# Mutating a minibinder against a bacterial pyrophosphokinase

The target was bacterial 2-amino-4-hydroxy-6-hydroxymethyldihydropteridine pyrophosphokinase.

Target sequence: MERVFISAGSNLGDRQANLERALVTLDMKGVLLKKRSSLFETEPVGFRDQPWFLNMAVEVETYMPALDLLKVCHEIENAHGRVRTFRGAPRSLDLDILFYGDRVIHTDGLRIPHPRLTERRFVLEPLAEIAPEFVHPLLGESVRRLLEVCPDIAVVRPFNRGDVPR

Starting binder sequence: MDAAYEYRMDFLRRFIRLIRRGRDKVAGVAARLLRRARRRGYGHSPEFRELRREFKRLFKARGNPPLLRVLRR

Modelled complex:
Amino acid sequence: MERVFISAGSNLGDRQANLERALVTLDMKGVLLKKRSSLFETEPVGFRDQPWFLNMAVEVETYMPALDLLKVCHEIENAHGRVRTFRGAPRSLDLDILFYGDRVIHTDGLRIPHPRLTERRFVLEPLAEIAPEFVHPLLGESVRRLLEVCPDIAVVRPFNRGDVPR
Amino acid sequence: MDAAYEYRMDFLRRFIRLIRRGRDKVAGVAARLLRRARRRGYGHSPEFRELRREFKRLFKARGNPPLLRVLRR
């Protein structure tokens, strides 16, 4: 089995429900959930009028080859509400493969480790919560170190589902 | 085609761009990546040599001897 890290995000609809359903679907497809981060509420980059994201990171295990896992991620994203009204709309679900074991994959349509994770605080904060000592196989730096030096200043804050006073 | 080479060059280009824009926190990561890439035999690549030269130029002007020592040889 390969140890895999996935970033999940949503800024449309019931953001938390979208994320939870995605995790259930991954499990049903044989992608075994090992750890999950807390939810984080994150500031959208660039376009200020779109809703804030919920983001999380998960550690999973799978026998699935990396390209097949990518296909499953795309299938789940498509099932979660392709809004047919316009291109570039907020998305009900994003799934990104961050790491697939210690492998470096650079093929048509798949880049692992994810090339942008070092510049995305909304990826690194949740990931550092569950795997701070995981070493980036190409850079030789821990996730904790990558978070410490991350150039992204966008707001990332804990989201507590049970902390809402009624 | 060496996938790891292309990927390392992509990271180096991005880190140097950040450093040029004043985002120096990544400098240690960039220096260690330069060293690792050189140890893997990429020192003969014109692109690698140019990126290493640019990195050295950026930190000679800023006076960061420990960082430049990572690149020694």

Nothing was measured in a laboratory: every structure and outcome was a computed prediction.

## Trial 1: Val26→Ile

Val26, in the binder's second helix, grazed target Val149. Once Val26→Ile was in the sequence, predicted affinity was higher, and this design became the baseline. Isoleucine also only grazed Val149, but binder Phe11 and Arg23 gained packing against target Pro115 and Pro151, respectively. The extra carbon may have adjusted how the binder sat.

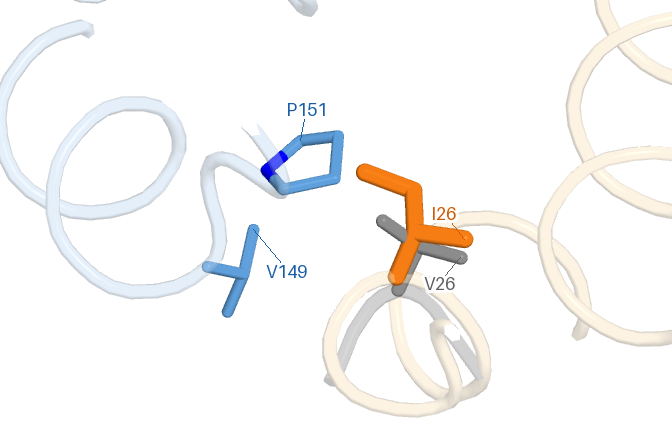
Val26→Ile, with the old side chain in gray, the new one in orange, and target Val149 and Pro151 in blue. Dashes in these pictures mark polar contacts in a single prediction; some don't hold up in repeat predictions, and the text doesn't count them.

## Trial 2: Leu18→Gln + Lys25→Arg + Val29→Ala

Leu18, in the first helix, rested on target Glu119 and Pro151, while Lys25 and Val29, in the second, met target Val149 and Glu141. By the model's reckoning, the variant bound far more weakly than the baseline. It could not be placed reliably on the target, so no contacts explained the loss.

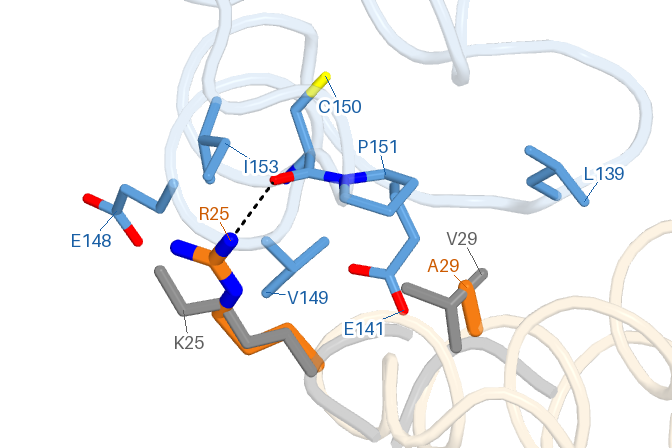
Lys25→Arg and Val29→Ala near target Leu139, Glu141, Val149 and Pro151.

## Trial 3: Asp10→Glu + Arg23→Lys

First-helix Asp10 hydrogen-bonded to target His106, and loop residue Arg23 lay against target Pro151. What the pair produced was tighter predicted binding, and both mutations were kept. Glu10 retained the bond, packed against His106 and formed a salt bridge with target Arg111, which binder Tyr7 now touched too. Lys23 still met Pro151. Glutamate's longer reach was the likelier cause, though it was not tested alone.

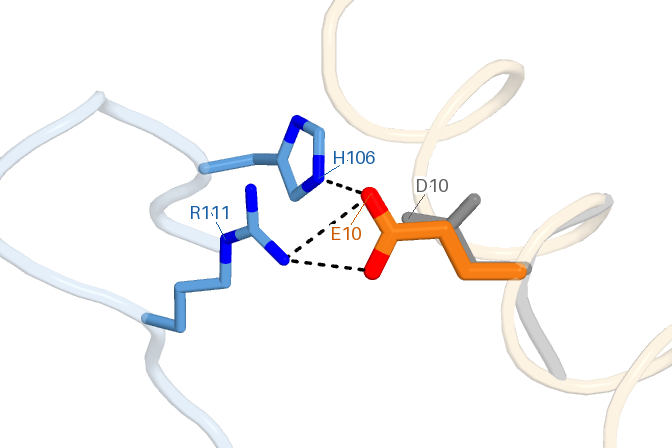
Asp10→Glu beside target His106 and Arg111.

## Trial 4: Arg14→Tyr + Leu18→Tyr + Lys23→Ala

First-helix Arg14 lay against target Arg116, a like charge, and formed a salt bridge with target Glu119. Binder Leu18 touched Glu119 and shared target Pro151 with binder Lys23. With these mutations in place, predicted affinity was far lower. Tyr18 hydrogen-bonded to Glu119, but the salt bridge vanished and Ala23 scarcely reached Pro151. Those losses may have outweighed the new bond.

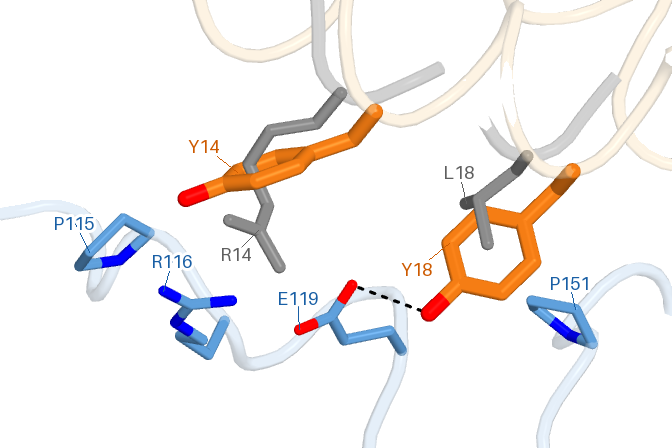
Arg14→Tyr and Leu18→Tyr near target Arg116, Glu119 and Pro151.

## Trial 5: Tyr7→Gln + Ile26→Tyr + Arg32→Lys

First-helix Tyr7 nestled among target His106, Arg111, Pro113, Pro115 and Leu138. In the second helix, Ile26 grazed target Val149 and Arg32 paired with target Glu141. The model rated this variant a weaker binder than the baseline. All three new residues bonded to the target backbone, and Lys32 kept the salt bridge, but Gln7 left both prolines. Losing the aromatic ring's packing was one plausible cause.

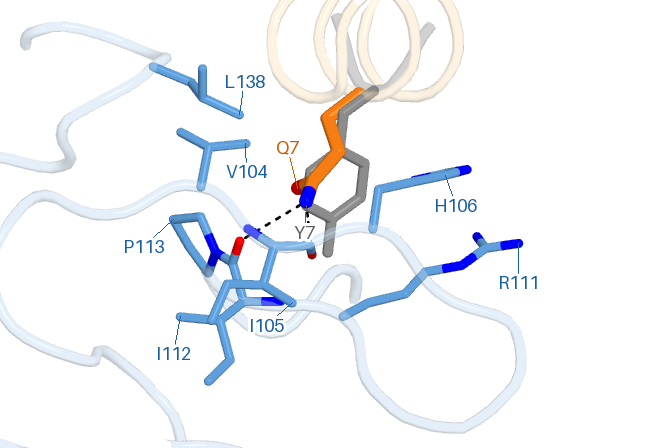
Tyr7→Gln among target Val104, His106, Pro113 and Leu138.

## Trial 6: Phe11→Gly

Phe11, in the first helix, covered target Pro115, His136, Leu138 and Leu139. Phe11→Gly produced much weaker predicted binding. Glycine made no lasting contact, and binder Tyr7 changed partners. Removing the side chain probably left this largely nonpolar patch unfilled, and glycine may also have loosened the helix.

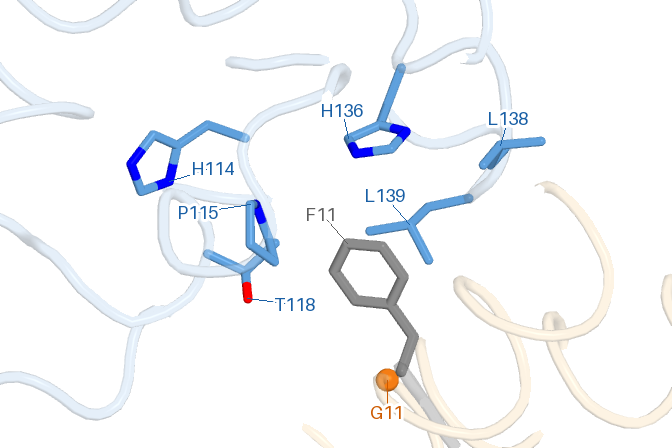
Phe11→Gly facing target Pro115, His136, Leu138 and Leu139.

## Trial 7: Phe11→Gln + Leu18→His

Phe11 covered that same patch, while Leu18 met target Glu119 and Pro151. Once both mutations were present, predicted affinity rose, giving a new baseline. Gln11 still touched target Leu139 and hydrogen-bonded to target Thr118 and the Pro115 backbone. His18 kept leucine's contacts and added a hydrogen bond to Glu119. Binder Tyr7 shifted its bonding from the target's Pro113 backbone to His136 and the His114 backbone.

That shift had also accompanied Gly11, so it could hardly explain the gain alone. More likely, the new side chains satisfied polar groups while still filling space, although their contributions were not separated.

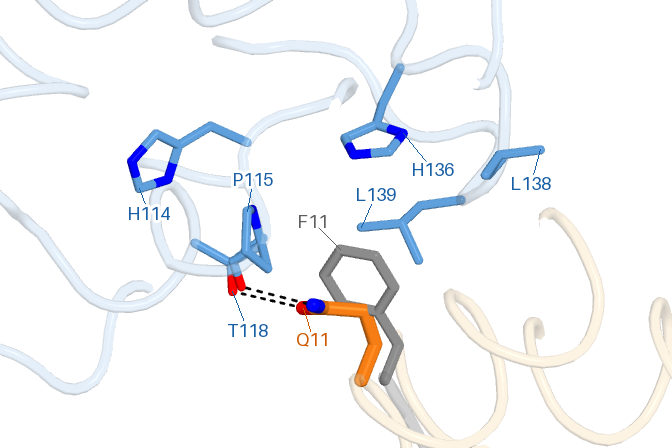
Phe11→Gln beside target Pro115, Thr118 and Leu139.

## Trial 8: Met1→Ser + Arg8→Met + Val70→Ile

First-helix Arg8 lay against target Leu138 and bonded to its backbone. Terminal Met1 and fourth-helix Val70 had no stable target contacts. By the model's reckoning, the variant was a stronger binder, and all three mutations entered the baseline. Met8 packed against Leu138, while binder Arg36 took up the backbone bond and reached target Leu139. Ser1 and Ile70 made no lasting contact. A nonpolar partner may have suited Leu138 better, but indirect help from the other mutations remained possible.

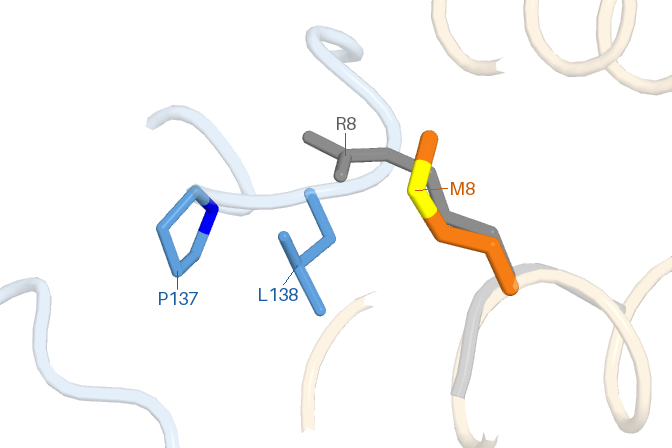
Arg8→Met next to target Pro137 and Leu138.

## Trial 9: His18→Val + Lys25→Asn

His18 bonded to target Glu119 and touched target Pro151, and Lys25 rested on target Val149. What these mutations produced was essentially unaltered predicted binding, so the baseline stood. Val18 and Asn25 preserved the packing against Pro151 and Val149. The bond to Glu119 disappeared, as did that between binder Gln11 and target Thr118, while binder Lys23 gained one to the Pro151 backbone. The lost bonds therefore seemed dispensable or replaceable.

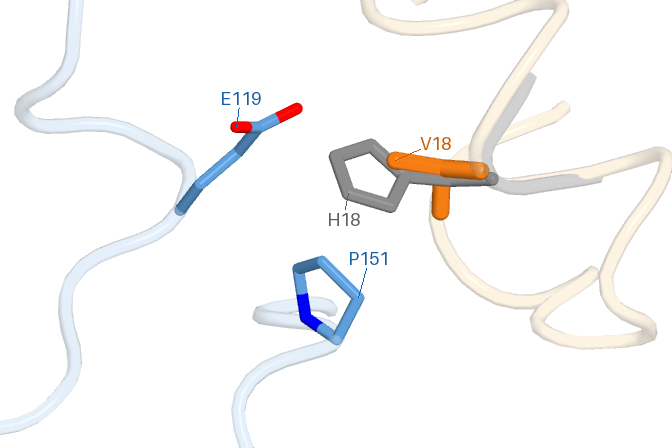
His18→Val beside target Glu119 and Pro151.

## Trial 10: Arg32→Glu + Arg36→Tyr

Arg32 paired with target Glu141, close to target Arg145. A helical turn along, Arg36 bonded to the target's Leu138 backbone and lay across Leu139 and Gly140. With both replaced, predicted affinity was lower. Glu32 and Tyr36 made only glancing contacts, and binder Met8 left Leu138. The lost salt bridge and backbone bond could each have contributed, and Glu141 may have repelled the new glutamate.

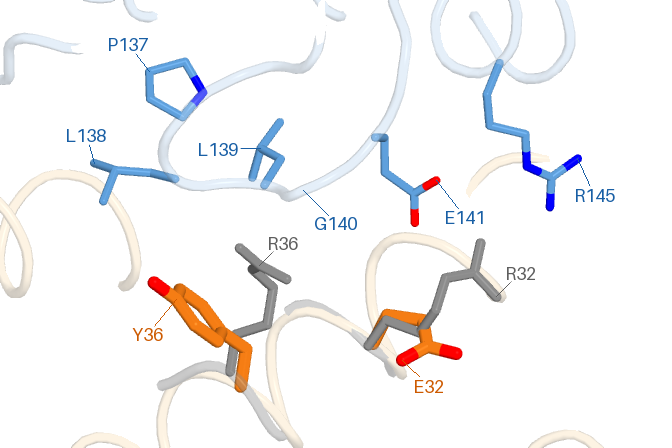
Arg32→Glu and Arg36→Tyr near target Leu138, Glu141 and Arg145.

## Trial 11: Arg14→His

Arg14 touched target Arg116 and formed a salt bridge with target Glu119. The model judged the Arg14→His variant about as good a binder as the baseline, which was retained. His14 packed against both residues, and binder Arg17 took over the salt bridge, also approaching Arg116. This neighbor probably compensated for the missing charge.

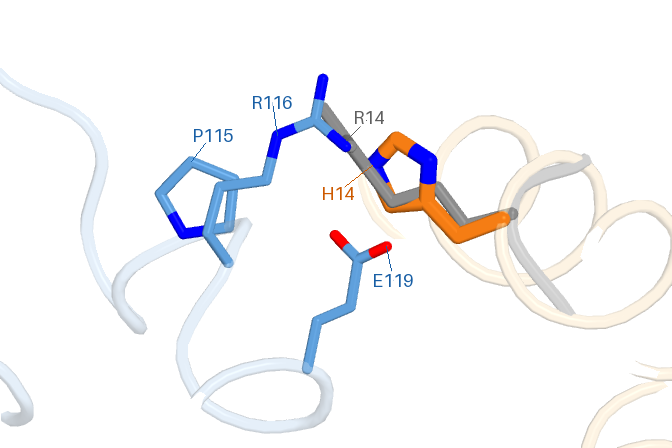
Arg14→His facing target Pro115, Arg116 and Glu119.

## Trial 12: Ala3→Gly + Phe15→Tyr + Arg36→Met

In the first helix, Ala3 brushed target Val104 and His106, and Phe15 pressed on target Leu139. Arg36 held the target's Leu138–Gly140 stretch. Together, the mutations produced weaker predicted binding. All three new residues merely skimmed the target. Looser packing around Leu139 and the loss of arginine's hydrogen bond may have outweighed backbone bonds gained elsewhere.

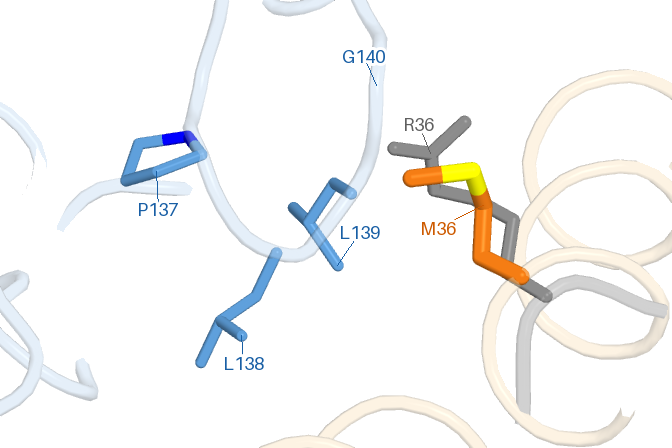
Arg36→Met alongside target Pro137, Leu138, Leu139 and Gly140.

## Trial 13: Lys23→His

Lys23 leaned on target Pro151 from the binder's loop. Once Lys23→His was in the sequence, predicted affinity was about the same, and the mutation was not kept. Histidine made the same contact, as arginine had earlier, suggesting that reaching the proline mattered more than charge.

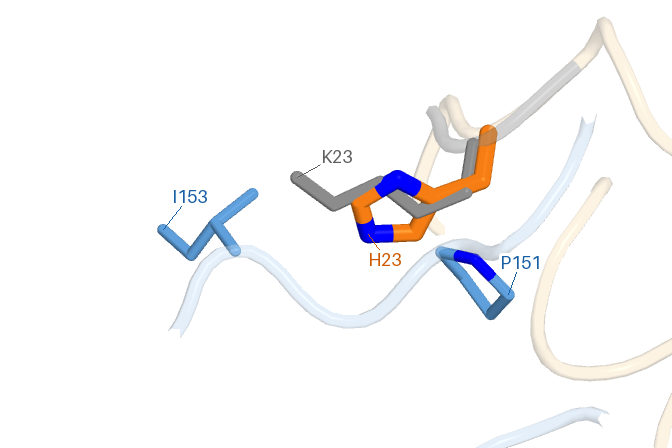
Lys23→His near target Pro151 and Ile153.

## Trial 14: Ala4→Leu + Arg36→Met

First-helix Ala4 sat against target Leu138, whose backbone accepted the bond from binder Arg36. By the model's reckoning, this variant was a far weaker binder than the baseline. Leu4 still met Leu138 and Met36 touched target Leu139, but the backbone bond was gone and binder Gln11 lost its packing on Leu139. Methionine's inability to donate that bond probably contributed, and the bulkier Leu4 may have compounded the loss.

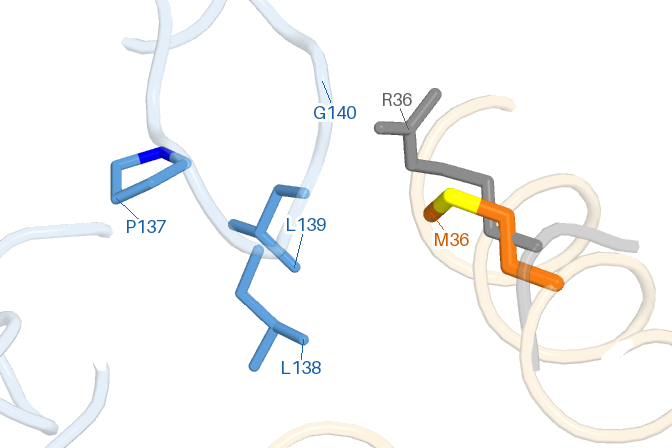
Arg36→Met beside target Leu138, Leu139 and Gly140.

## Trial 15: His18→Arg + Lys25→Trp

His18 contacted target Glu119 and Pro151, while Lys25 lay on target Val149. What the pair produced was weaker predicted binding. Arg18 formed a salt bridge with Glu119 but stopped packing against it, and Trp25 added a bond to the Val149 backbone. These apparently favorable contacts did not explain the decline.

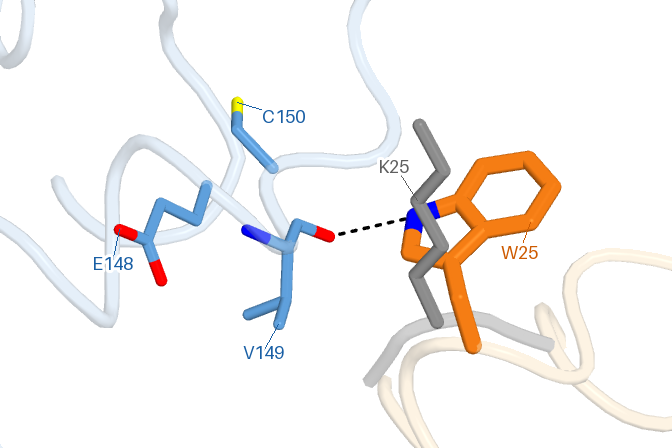
Lys25→Trp near target Glu148, Val149 and Cys150.

## Trial 16: Glu10→Trp + Gln11→His + Lys23→Met

Glu10 paired with target Arg111, Gln11 bonded to target Pro115 and Thr118, and Lys23 touched target Pro151. With all three mutations present, predicted affinity fell. Trp10 packed against target Pro115 and Arg116, His11 kept the Pro115 bond but not the Thr118 one, and Met23 stayed on Pro151. The missing salt bridge was a plausible cause, although binder Phe15 also lost hold of target Leu139.

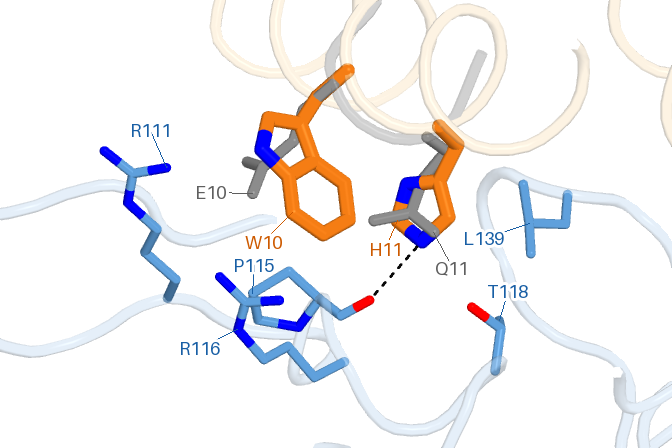
Glu10→Trp and Gln11→His among target Arg111, Pro115, Arg116 and Thr118.

## Trial 17: Leu33→Tyr + Arg36→Asp

Second-helix Leu33 and Arg36 both touched target Leu139, with Arg36 also bonded to target Leu138. The model rated the variant a much weaker binder than the baseline. Tyr33 reached both leucines, but Asp36 had no stable contact, and binder Ala4, Gln11 and Ile26 lost packing. Short, acidic aspartate probably could not stand in for arginine, and tyrosine may have wedged the surfaces apart.

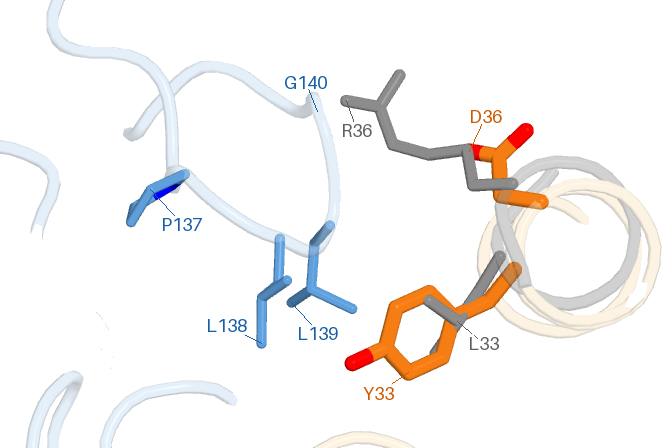
Leu33→Tyr and Arg36→Asp facing target Leu138, Leu139 and Gly140.

## Trial 18: Ala4→Val

Ala4 rested on target Leu138. Ala4→Val produced essentially unaltered predicted binding, so alanine stayed. Valine additionally reached target Val104, while binder Arg36 lost its packing on target Gly140. The two changes may have offset each other.

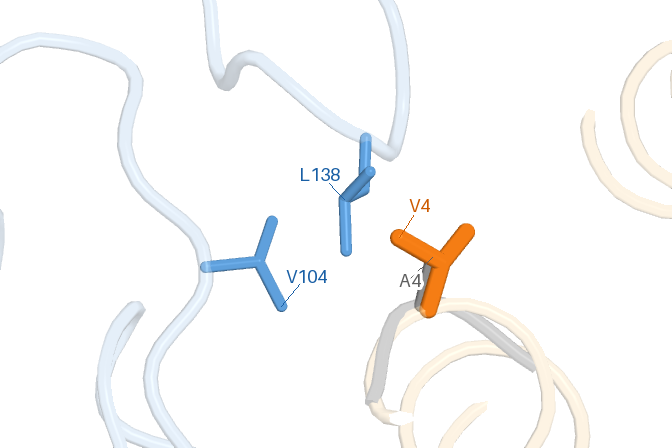
Ala4→Val near target Val104 and Leu138.

## The final design and the target's preferences

The best design emerged in trial 8 and was predicted to bind far more tightly than the starting sequence. It carried Met1→Ser + Arg8→Met + Asp10→Glu + Phe11→Gln + Leu18→His + Arg23→Lys + Val26→Ile + Val70→Ile.

Final binder sequence: SDAAYEYMMEQLRRFIRHIRRGKDKIAGVAARLLRRARRRGYGHSPEFRELRREFKRLFKARGNPPLLRILRR

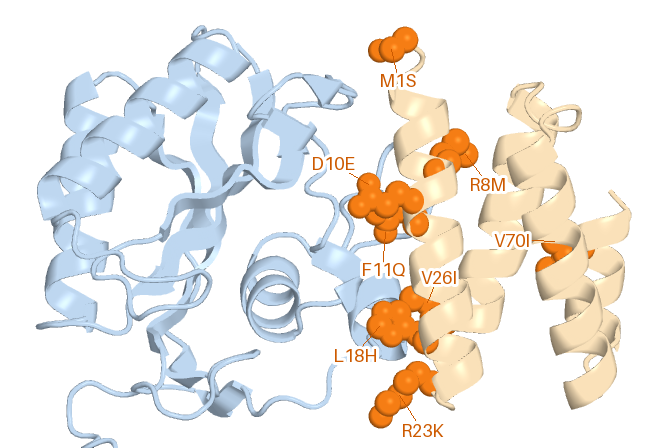
The final complex, with the target in pale blue, the binder in pale orange and side chains that differ from the start as orange spheres.

The predictions favored nonpolar cover for target Leu138 and Leu139, supplied by binder Ala4, Met8, Phe15 and Leu33, with Arg36 bonding to that loop's backbone. Along the first helix, they favored aromatic Tyr7 against target Pro113 and Pro115, a long acidic residue at position 10 reaching target Arg111, and glutamine at 11 for both packing and hydrogen bonding. In the second, they favored Ile26 beside target Val149 and a positive charge at 32 opposite target Glu141. Binder positions 14, 18 and 23, facing target Glu119 and Pro151, tolerated some substitutions that preserved packing there.

The clearest thing to avoid was glycine at position 11. Every variant lacking Arg36 also had lower predicted affinity, as did every variant introducing tyrosine or tryptophan, although none of those mutations was tested alone. New hydrogen bonds did not reliably improve predicted binding when existing packing or salt bridges were lost.